User: A phenylalanine sits right beside the N terminus of this target, a bacterial HIT domain-containing protein, and a helical minibinder of 89 residues is modelled against it.

Target: MFTNWKGKVMPTVFTSIIKGDLPSHPIWRDDECAAFLSINPITDGHCLVVPIQEVDHWIDVPLSTTGRLLEVASLIGRSQMEAFQPNRIGQMIAGFEVAHTHLHVLPIWGMNDLDFGKAKTKVDHAELEKNAELIRLSLKRFGLKEVVKSFSNQ

Starting binder: SAEAARAIEAFSEELRRLGFAEEQVANLRAVLLGFRKKAEKNPDDPGILERSARLFVSAAEYVGSDDQVRAVLTNPRFEEQFRKIILAR

Backbone model:
């Protein structure tokens, strides 16, 4: 059964997450962008900000959507400052793991926190959900309506 | 269902036997639990096995290396356990 889909056109894993077809820890949804926690965070609160449109390389995203991605990353970053009290908010774009543009937005205490090799080797989805809720509550305190707890039906 | 729970555990144990790291096992286990919850809410959905299988392939490709994914997707033991996870009553 699994090999029946090899070579077929499939939505990306991030599209499946945004549709609510795969589990996630959602933060944000608007008309152009979604955000959810990384399942392999470098630091607590490490988010991915993604366009709803499937575009592989970030430099090929329509310019207005690219601008929206950075706006969303900035708003999430303000809430990460409040929730986790880091020294700064770091941002990286790489794009090798999934052929869907994603901005890494994460609390950092130093340059060493901008290192994918430091991603946590033990996943605790209860802790991820707790961290997601801290960010959601902070975004709600800033008055932002695009905060979501589930991608199903929004 | 106890059958589905045992199948998820068996699936996870086989992943460890194949050398999947604990974070890979935890991520795929979360995916399987999600499919089981959907199956329990939709017990008579005729397409749920096929849709869940497609989504599992997508999740496995995200979580694992190409060699790991191939080992899972071509092994009848994983297919057997996957059917139990989705179809148990």
């Amino acid at each position: 059964m699994f090999t029946n889909w090899k070579g077929k056109v499939m939505p990306t894993v991030f599209t499946s997450i945004i549709k609510g077809d795969l589990p996630s820890h959602p933060i944000w949804r608007d008309d152009e962008c979604a955000a959810f926690l990384s399942i392999n965070p470098i630091t607590d609160g490490h988010c991915l900000v993604v366009p709803i449109q499937e575009v592989d390389h970030w430099i090929d995203v329509p310019l207005s959507t690219t601008g929206r991605l950075l706006e969303v990353a900035s708003l999430i970053g303000r809430s990460q400052m409040e929730a986790f009290q880091p020294n700064r908010i770091g941002q990286m774009i790489a794009g090798f793991e999934v052929a869907h543009t994603h901005l890494h937005v994460l609390p950092i205490w130093g340059m060493n926190d901008l290192d994918f090799g430091k991603a946590k080797t033990k996943v605790d989805h209860a802790e991820l959900e707790k961290n997601a809720e801290l960010i959601r509550l902070s975004l709600k305190r800033f008055g932002l309506k695009e905060v979501v707890k589930s991608f199903s039906n929004q | 269902s106890a059958e589905a729970a045992r199948a998820i555990e068996a699936f996870s144990e086989e992943l460890r036997r194949l050398g999947f790291a604990e974070e890979q096992v935890a991520n795929l286990r979360a995916v399987l639990l999600g499919f089981r919850k959907k199956a329990e809410k939709n017990p008579d959905d005729p397409g749920i096995l096929e849709r869940s299988a497609r989504l599992f392939v997508s999740a496995a490709e995200y979580v694992g290396s190409d060699d790991q994914v191939r080992a899972v997707l071509t092994n009848p033991r994983f297919e057997e356990q996957f059917r139990k996870i989705i179809l148990a009553r």

How are substitutions in the binder judged?

Advisor: Structures and outcomes alike come from a prediction model and its assessment of the interface, with nothing measured in a lab. Each candidate is compared with the working design, the best so far.

User: What does Phe56Trp do? Phe56, in the binder's third helix, rests against target Phe2.

Advisor: Computed binding goes down sharply. The model cannot place this candidate reliably, so there are no new contacts to interpret. Tryptophan may be too bulky for the space beside target Phe2.

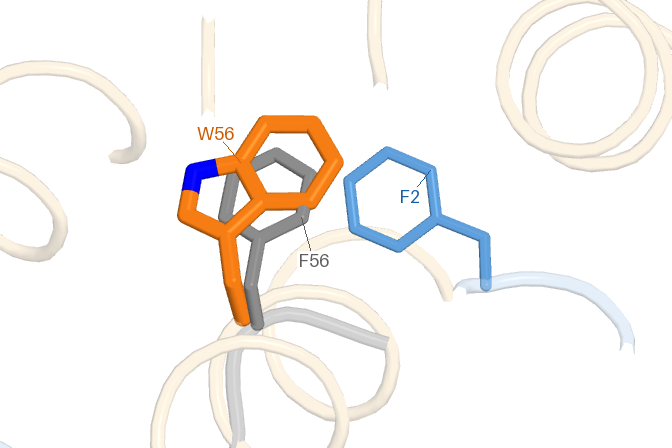
Phe56Trp beside target Phe2, with the old side chain gray, the new one orange and the target blue. In every panel, a dashed line is a polar contact in that particular model; the text follows the consensus of the predictions, so the two can differ.

User: And Asn27Tyr, in the second helix? Asn27 touches target Ile39 and hydrogen-bonds to target His125.

Advisor: This candidate is far more likely to bind, by the model, and becomes the working design. Tyr27 lies against target Pro23 and His125 and hydrogen-bonds to the proline's backbone. The ring may help by spanning those residues, though several contacts elsewhere also shift.

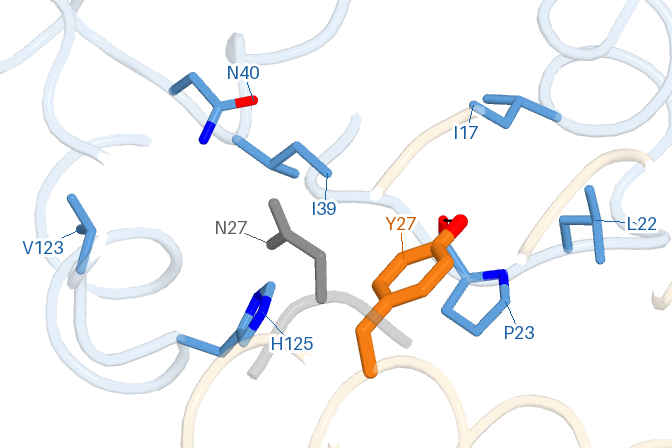
Asn27Tyr with target Pro23, Ile39 and His125.

User: What about Phe56Ile, replacing the ring that meets target Phe2?

Advisor: The predicted effect is negative. Ile56 still reaches target Phe2, while binder Leu73 gains target Thr3 and binder Ala59 loses target Leu22. Branching close to the backbone may sit awkwardly in this helix.

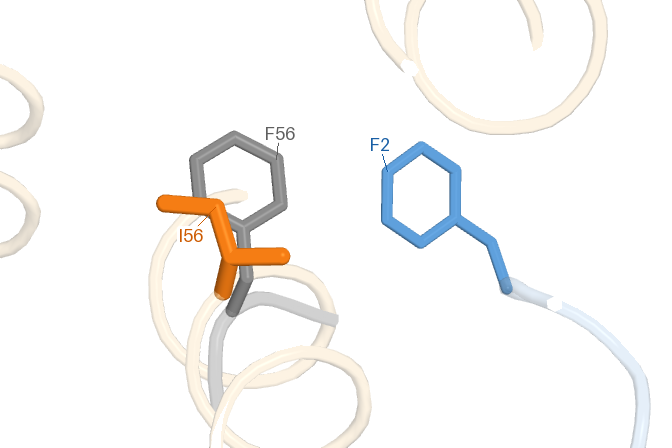
Phe56Ile beside target Phe2.

User: Leu55, in the third helix, contacts target Asp21 and Leu22. How does Leu55Val fare?

Advisor: It makes a much poorer predicted binder. Val55 keeps target Leu22 but loses Asp21, suggesting that leucine's extra reach matters along this loop.

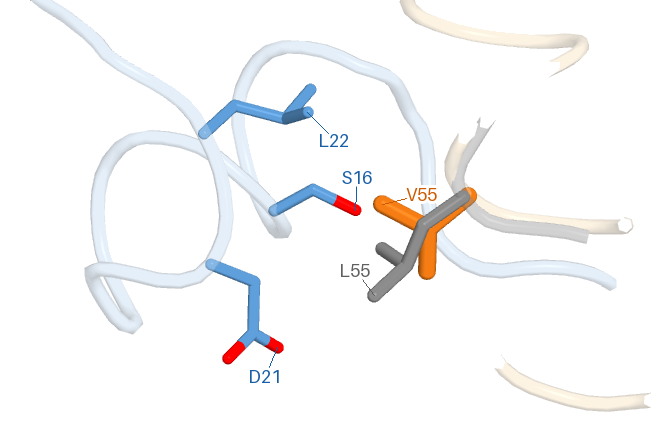
Leu55Val with target Ser16, Asp21 and Leu22.

User: And Phe35Tyr? This second-helix ring only grazes target Asp21 and Leu22 in the working design.

Advisor: That is predicted to be severely damaging. Tyr35 hydrogen-bonds to the backbone of target Asp21, but binder Ala59 loses target Leu22. Accommodating the hydroxyl may disturb nearby hydrophobic packing.

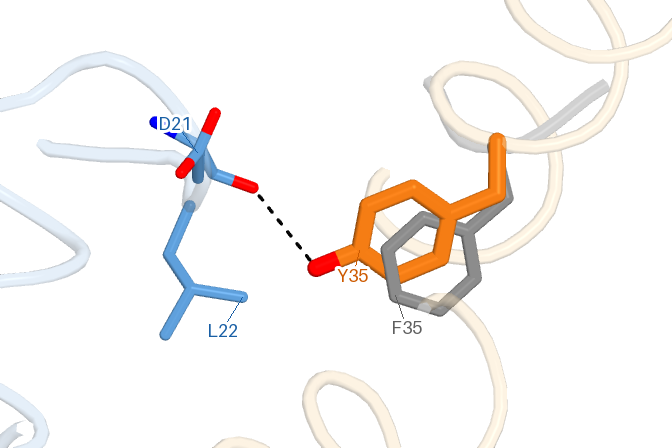
Phe35Tyr with target Asp21 and Leu22.

User: What happens with Ala88Ser, at a loop position with no persistent target contact?

Advisor: Computed binding is essentially unchanged, and Ala88 stays. Serine makes no lasting contact either, which probably explains the indifference.

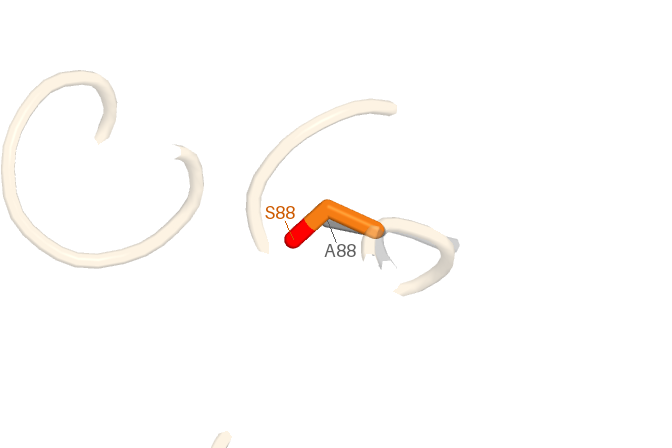
Ala88Ser, with no target residue near enough to draw.

User: How about Ala30Phe and Arg54Glu together? Ala30, in the second helix, brushes target Pro23, while Arg54, in the third, lies against target Trp5 and Met10.

Advisor: Computed binding goes up, and both join Tyr27 in the working design. Phe30 covers target Pro23, Ser24, His25 and His125. Glu54 touches target Met10 and forms a salt bridge with target Lys8. Meanwhile, binder Tyr27 trades target Pro23 for Ile39, and binder Phe35 settles against target Leu22. Broader packing and charge pairing could each help, but neither substitution can be credited alone.

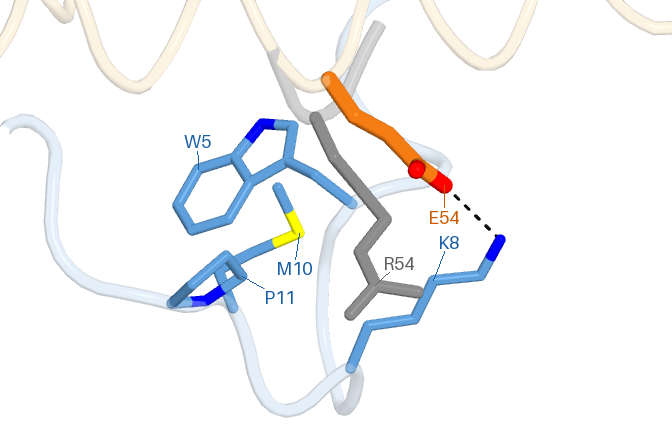
Arg54Glu with target Trp5, Lys8, Met10 and Pro11.

User: Then what does Glu54Met do, given the glutamate's contacts with target Lys8 and Met10?

Advisor: It is predicted to be tolerated, without a gain, so Glu54 stays. Met54 retains only target Met10, which suggests that the salt bridge is dispensable.

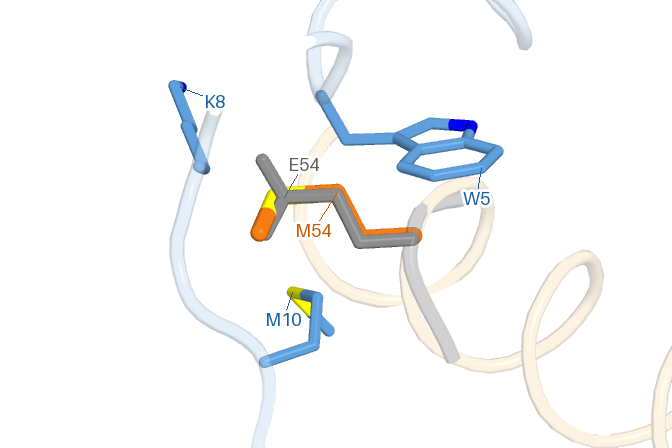
Glu54Met with target Trp5, Lys8 and Met10.

User: And Phe35Met with Phe78Leu? Phe35 leans on target Leu22, and Phe78, in the fifth helix, just reaches target Phe2.

Advisor: The pair is less likely to bind, by the model. Met35 only skims target Leu22, and Leu78 remains marginal at target Phe2. Binder Lys38 gains a salt bridge to target Asp21, while binder Glu54 loses its packing against target Lys8. Removing either ring might loosen the fit, but their effects cannot be separated.

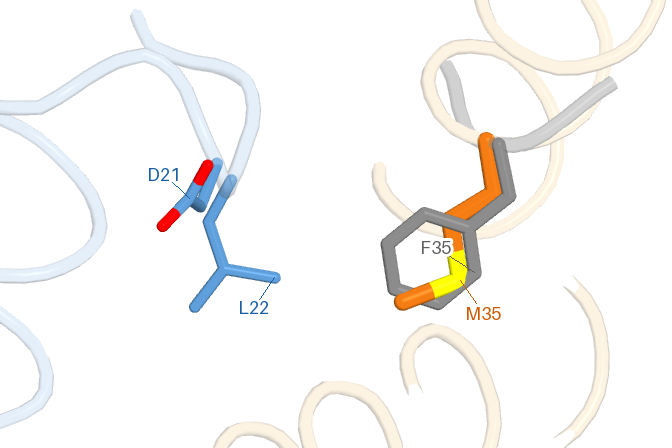
Phe35Met with target Asp21 and Leu22.

User: Phe82, also in the fifth helix, sits against target Phe2. What follows from Phe82Met?

Advisor: Computed binding goes down. Met82 still touches target Phe2, binder Glu23 loses target Val123, and binder Lys38 forms a salt bridge with target Asp21. A flexible chain probably fits against the target's ring less well than another ring does.

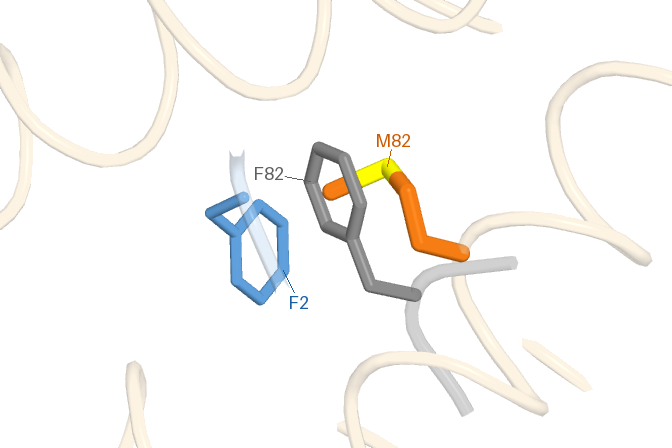
Phe82Met beside target Phe2.

User: What of Phe30Tyr with Glu54Phe? Phe30 meets target Pro23, Ser24, His25 and His125, and Glu54 meets target Lys8 and Met10.

Advisor: The predicted effect is strongly negative. Tyr30 keeps target Pro23 and His125 and hydrogen-bonds to the Ser24 backbone, but loses His25. Phe54 contacts target Met10 and Pro11, giving up the salt bridge, while binder Lys38 gains one with target Asp21. The hydroxyl at position 30, the bulk at 54, or both could be responsible.

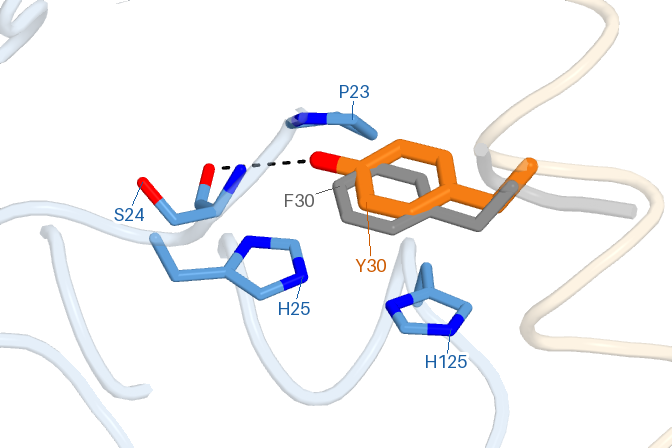
Phe30Tyr with target Pro23, Ser24, His25 and His125.

User: How does Tyr27Asn compare? In the working design, Tyr27 touches target Ile39.

Advisor: It is predicted to be advantageous and is carried forward. Asn27 touches target Ile39 and hydrogen-bonds to its backbone, as well as to target Asn40 and His125. Binder Ala26 gains target Val123, and binder Val31 loses target Pro23. This reverses the earlier preference, plausibly because Phe30 now covers the surface tyrosine used, leaving a polar niche better suited to asparagine.

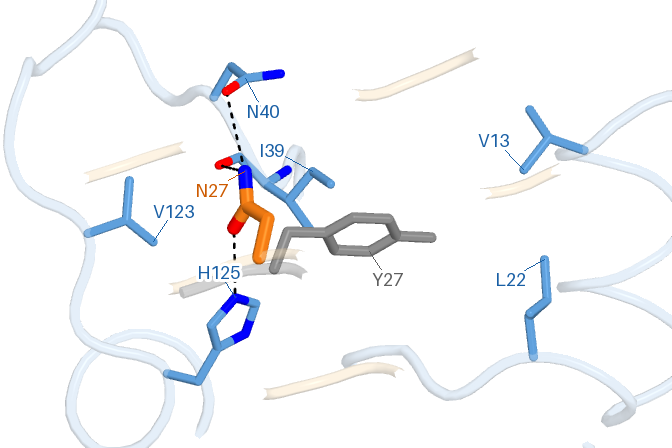
Tyr27Asn with target Ile39, Asn40 and His125.

User: And Glu54Asp, shortening the side chain that contacts target Lys8 and Met10?

Advisor: Computed binding holds about level, so Glu54 remains. Asp54 preserves both contacts and the salt bridge, so the exact length seems unimportant.

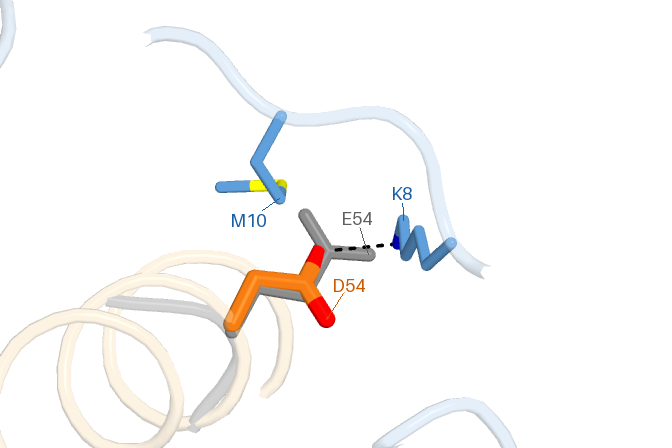
Glu54Asp with target Lys8 and Met10.

User: Tyr62, in the third helix, nestles among target Val13, Phe14, Ile39 and Val98. What does Tyr62Phe do?

Advisor: The predicted effect is neutral, and Tyr62 stays. Phe62 loses target Phe14 but keeps the others, suggesting that this hydrophobic patch has little need for the hydroxyl.

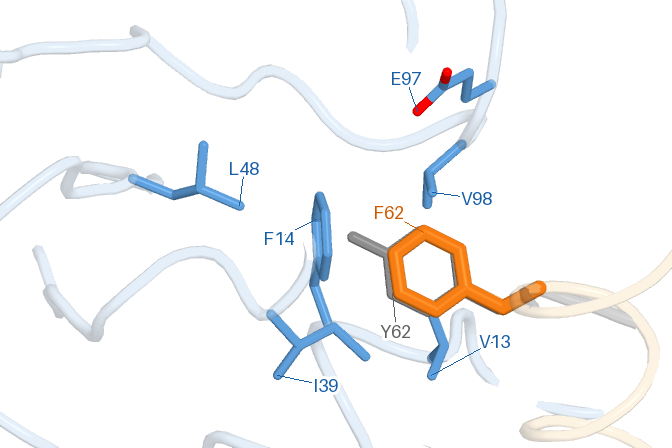
Tyr62Phe with target Val13, Phe14, Ile39 and Val98.

User: What about Glu23Ser? Glu23, in the second helix, lies along target Thr121 and Val123.

Advisor: The candidate is about as likely to bind, by the model, and is not adopted. Ser23 keeps target Val123, and its backbone hydrogen-bonds to that of target Thr121. A long acidic side chain appears unnecessary here.

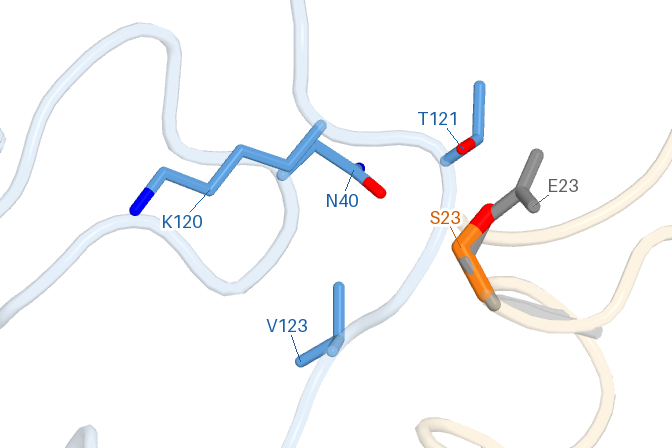
Glu23Ser with target Thr121 and Val123.

User: And Phe56Leu, at the position facing target Phe2?

Advisor: Leucine is predicted to be tolerated but offers no advantage, so Phe56 stays. Leu56 maintains the contact with target Phe2. Set beside isoleucine and tryptophan, this suggests that shape and size matter more here than aromaticity.

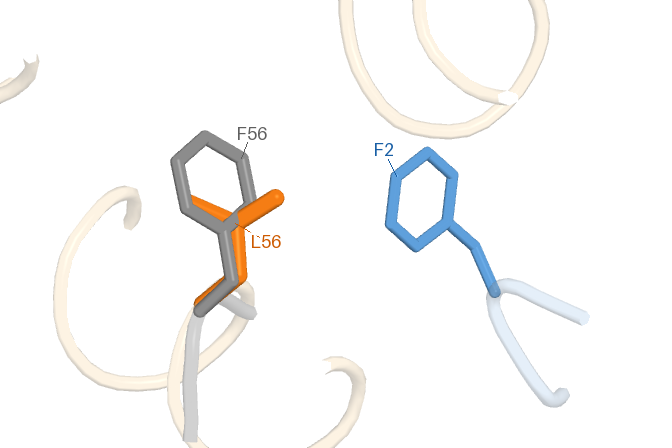
Phe56Leu beside target Phe2.

User: Which design comes out best overall?

Advisor: The one carrying Ala30Phe and Arg54Glu, with Asn27 restored. It is a far better predicted binder than the start, and its interface is modelled with confidence.

Its sequence: SAEAARAIEAFSEELRRLGFAEEQVANLRFVLLGFRKKAEKNPDDPGILERSAELFVSAAEYVGSDDQVRAVLTNPRFEEQFRKIILAR

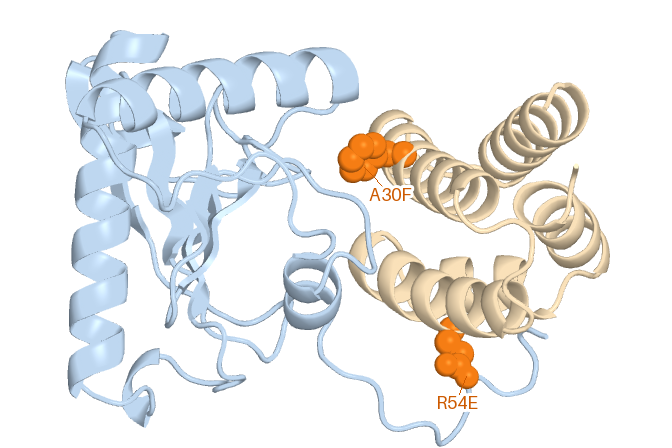
The final complex, with the target pale blue, the binder pale orange and side chains differing from the start as orange spheres.

User: What does this target want from a binder?

Advisor: The predictions favor well-fitted hydrophobic side chains around target Phe2: phenylalanine at binder position 82, and phenylalanine or leucine at 56. At target Leu22, they favor binder Leu55 and Phe35. Either tyrosine or phenylalanine at binder position 62 suits the patch around target Val13, Ile39 and Val98.

Near target Pro23 and His125, the preferred arrangement has binder Phe30 supplying the packing and Asn27 the hydrogen bonds. Tyrosine at 27 is favored only in the design with Ala30 and Arg54, so these positions are best chosen together. There is more freedom at binder position 54, which accepts glutamate, aspartate or methionine, and at 23, which accepts glutamate or serine.

In the binder, the predictions argue against tryptophan or isoleucine at 56, valine at 55, tyrosine at 35 and methionine at 82. They also disfavor Phe35Met with Phe78Leu, and Phe30Tyr with Glu54Phe, judged only as pairs. Several of these candidates gain a hydrogen bond or salt bridge while computed binding falls, so a new polar contact seems a poor trade for close packing.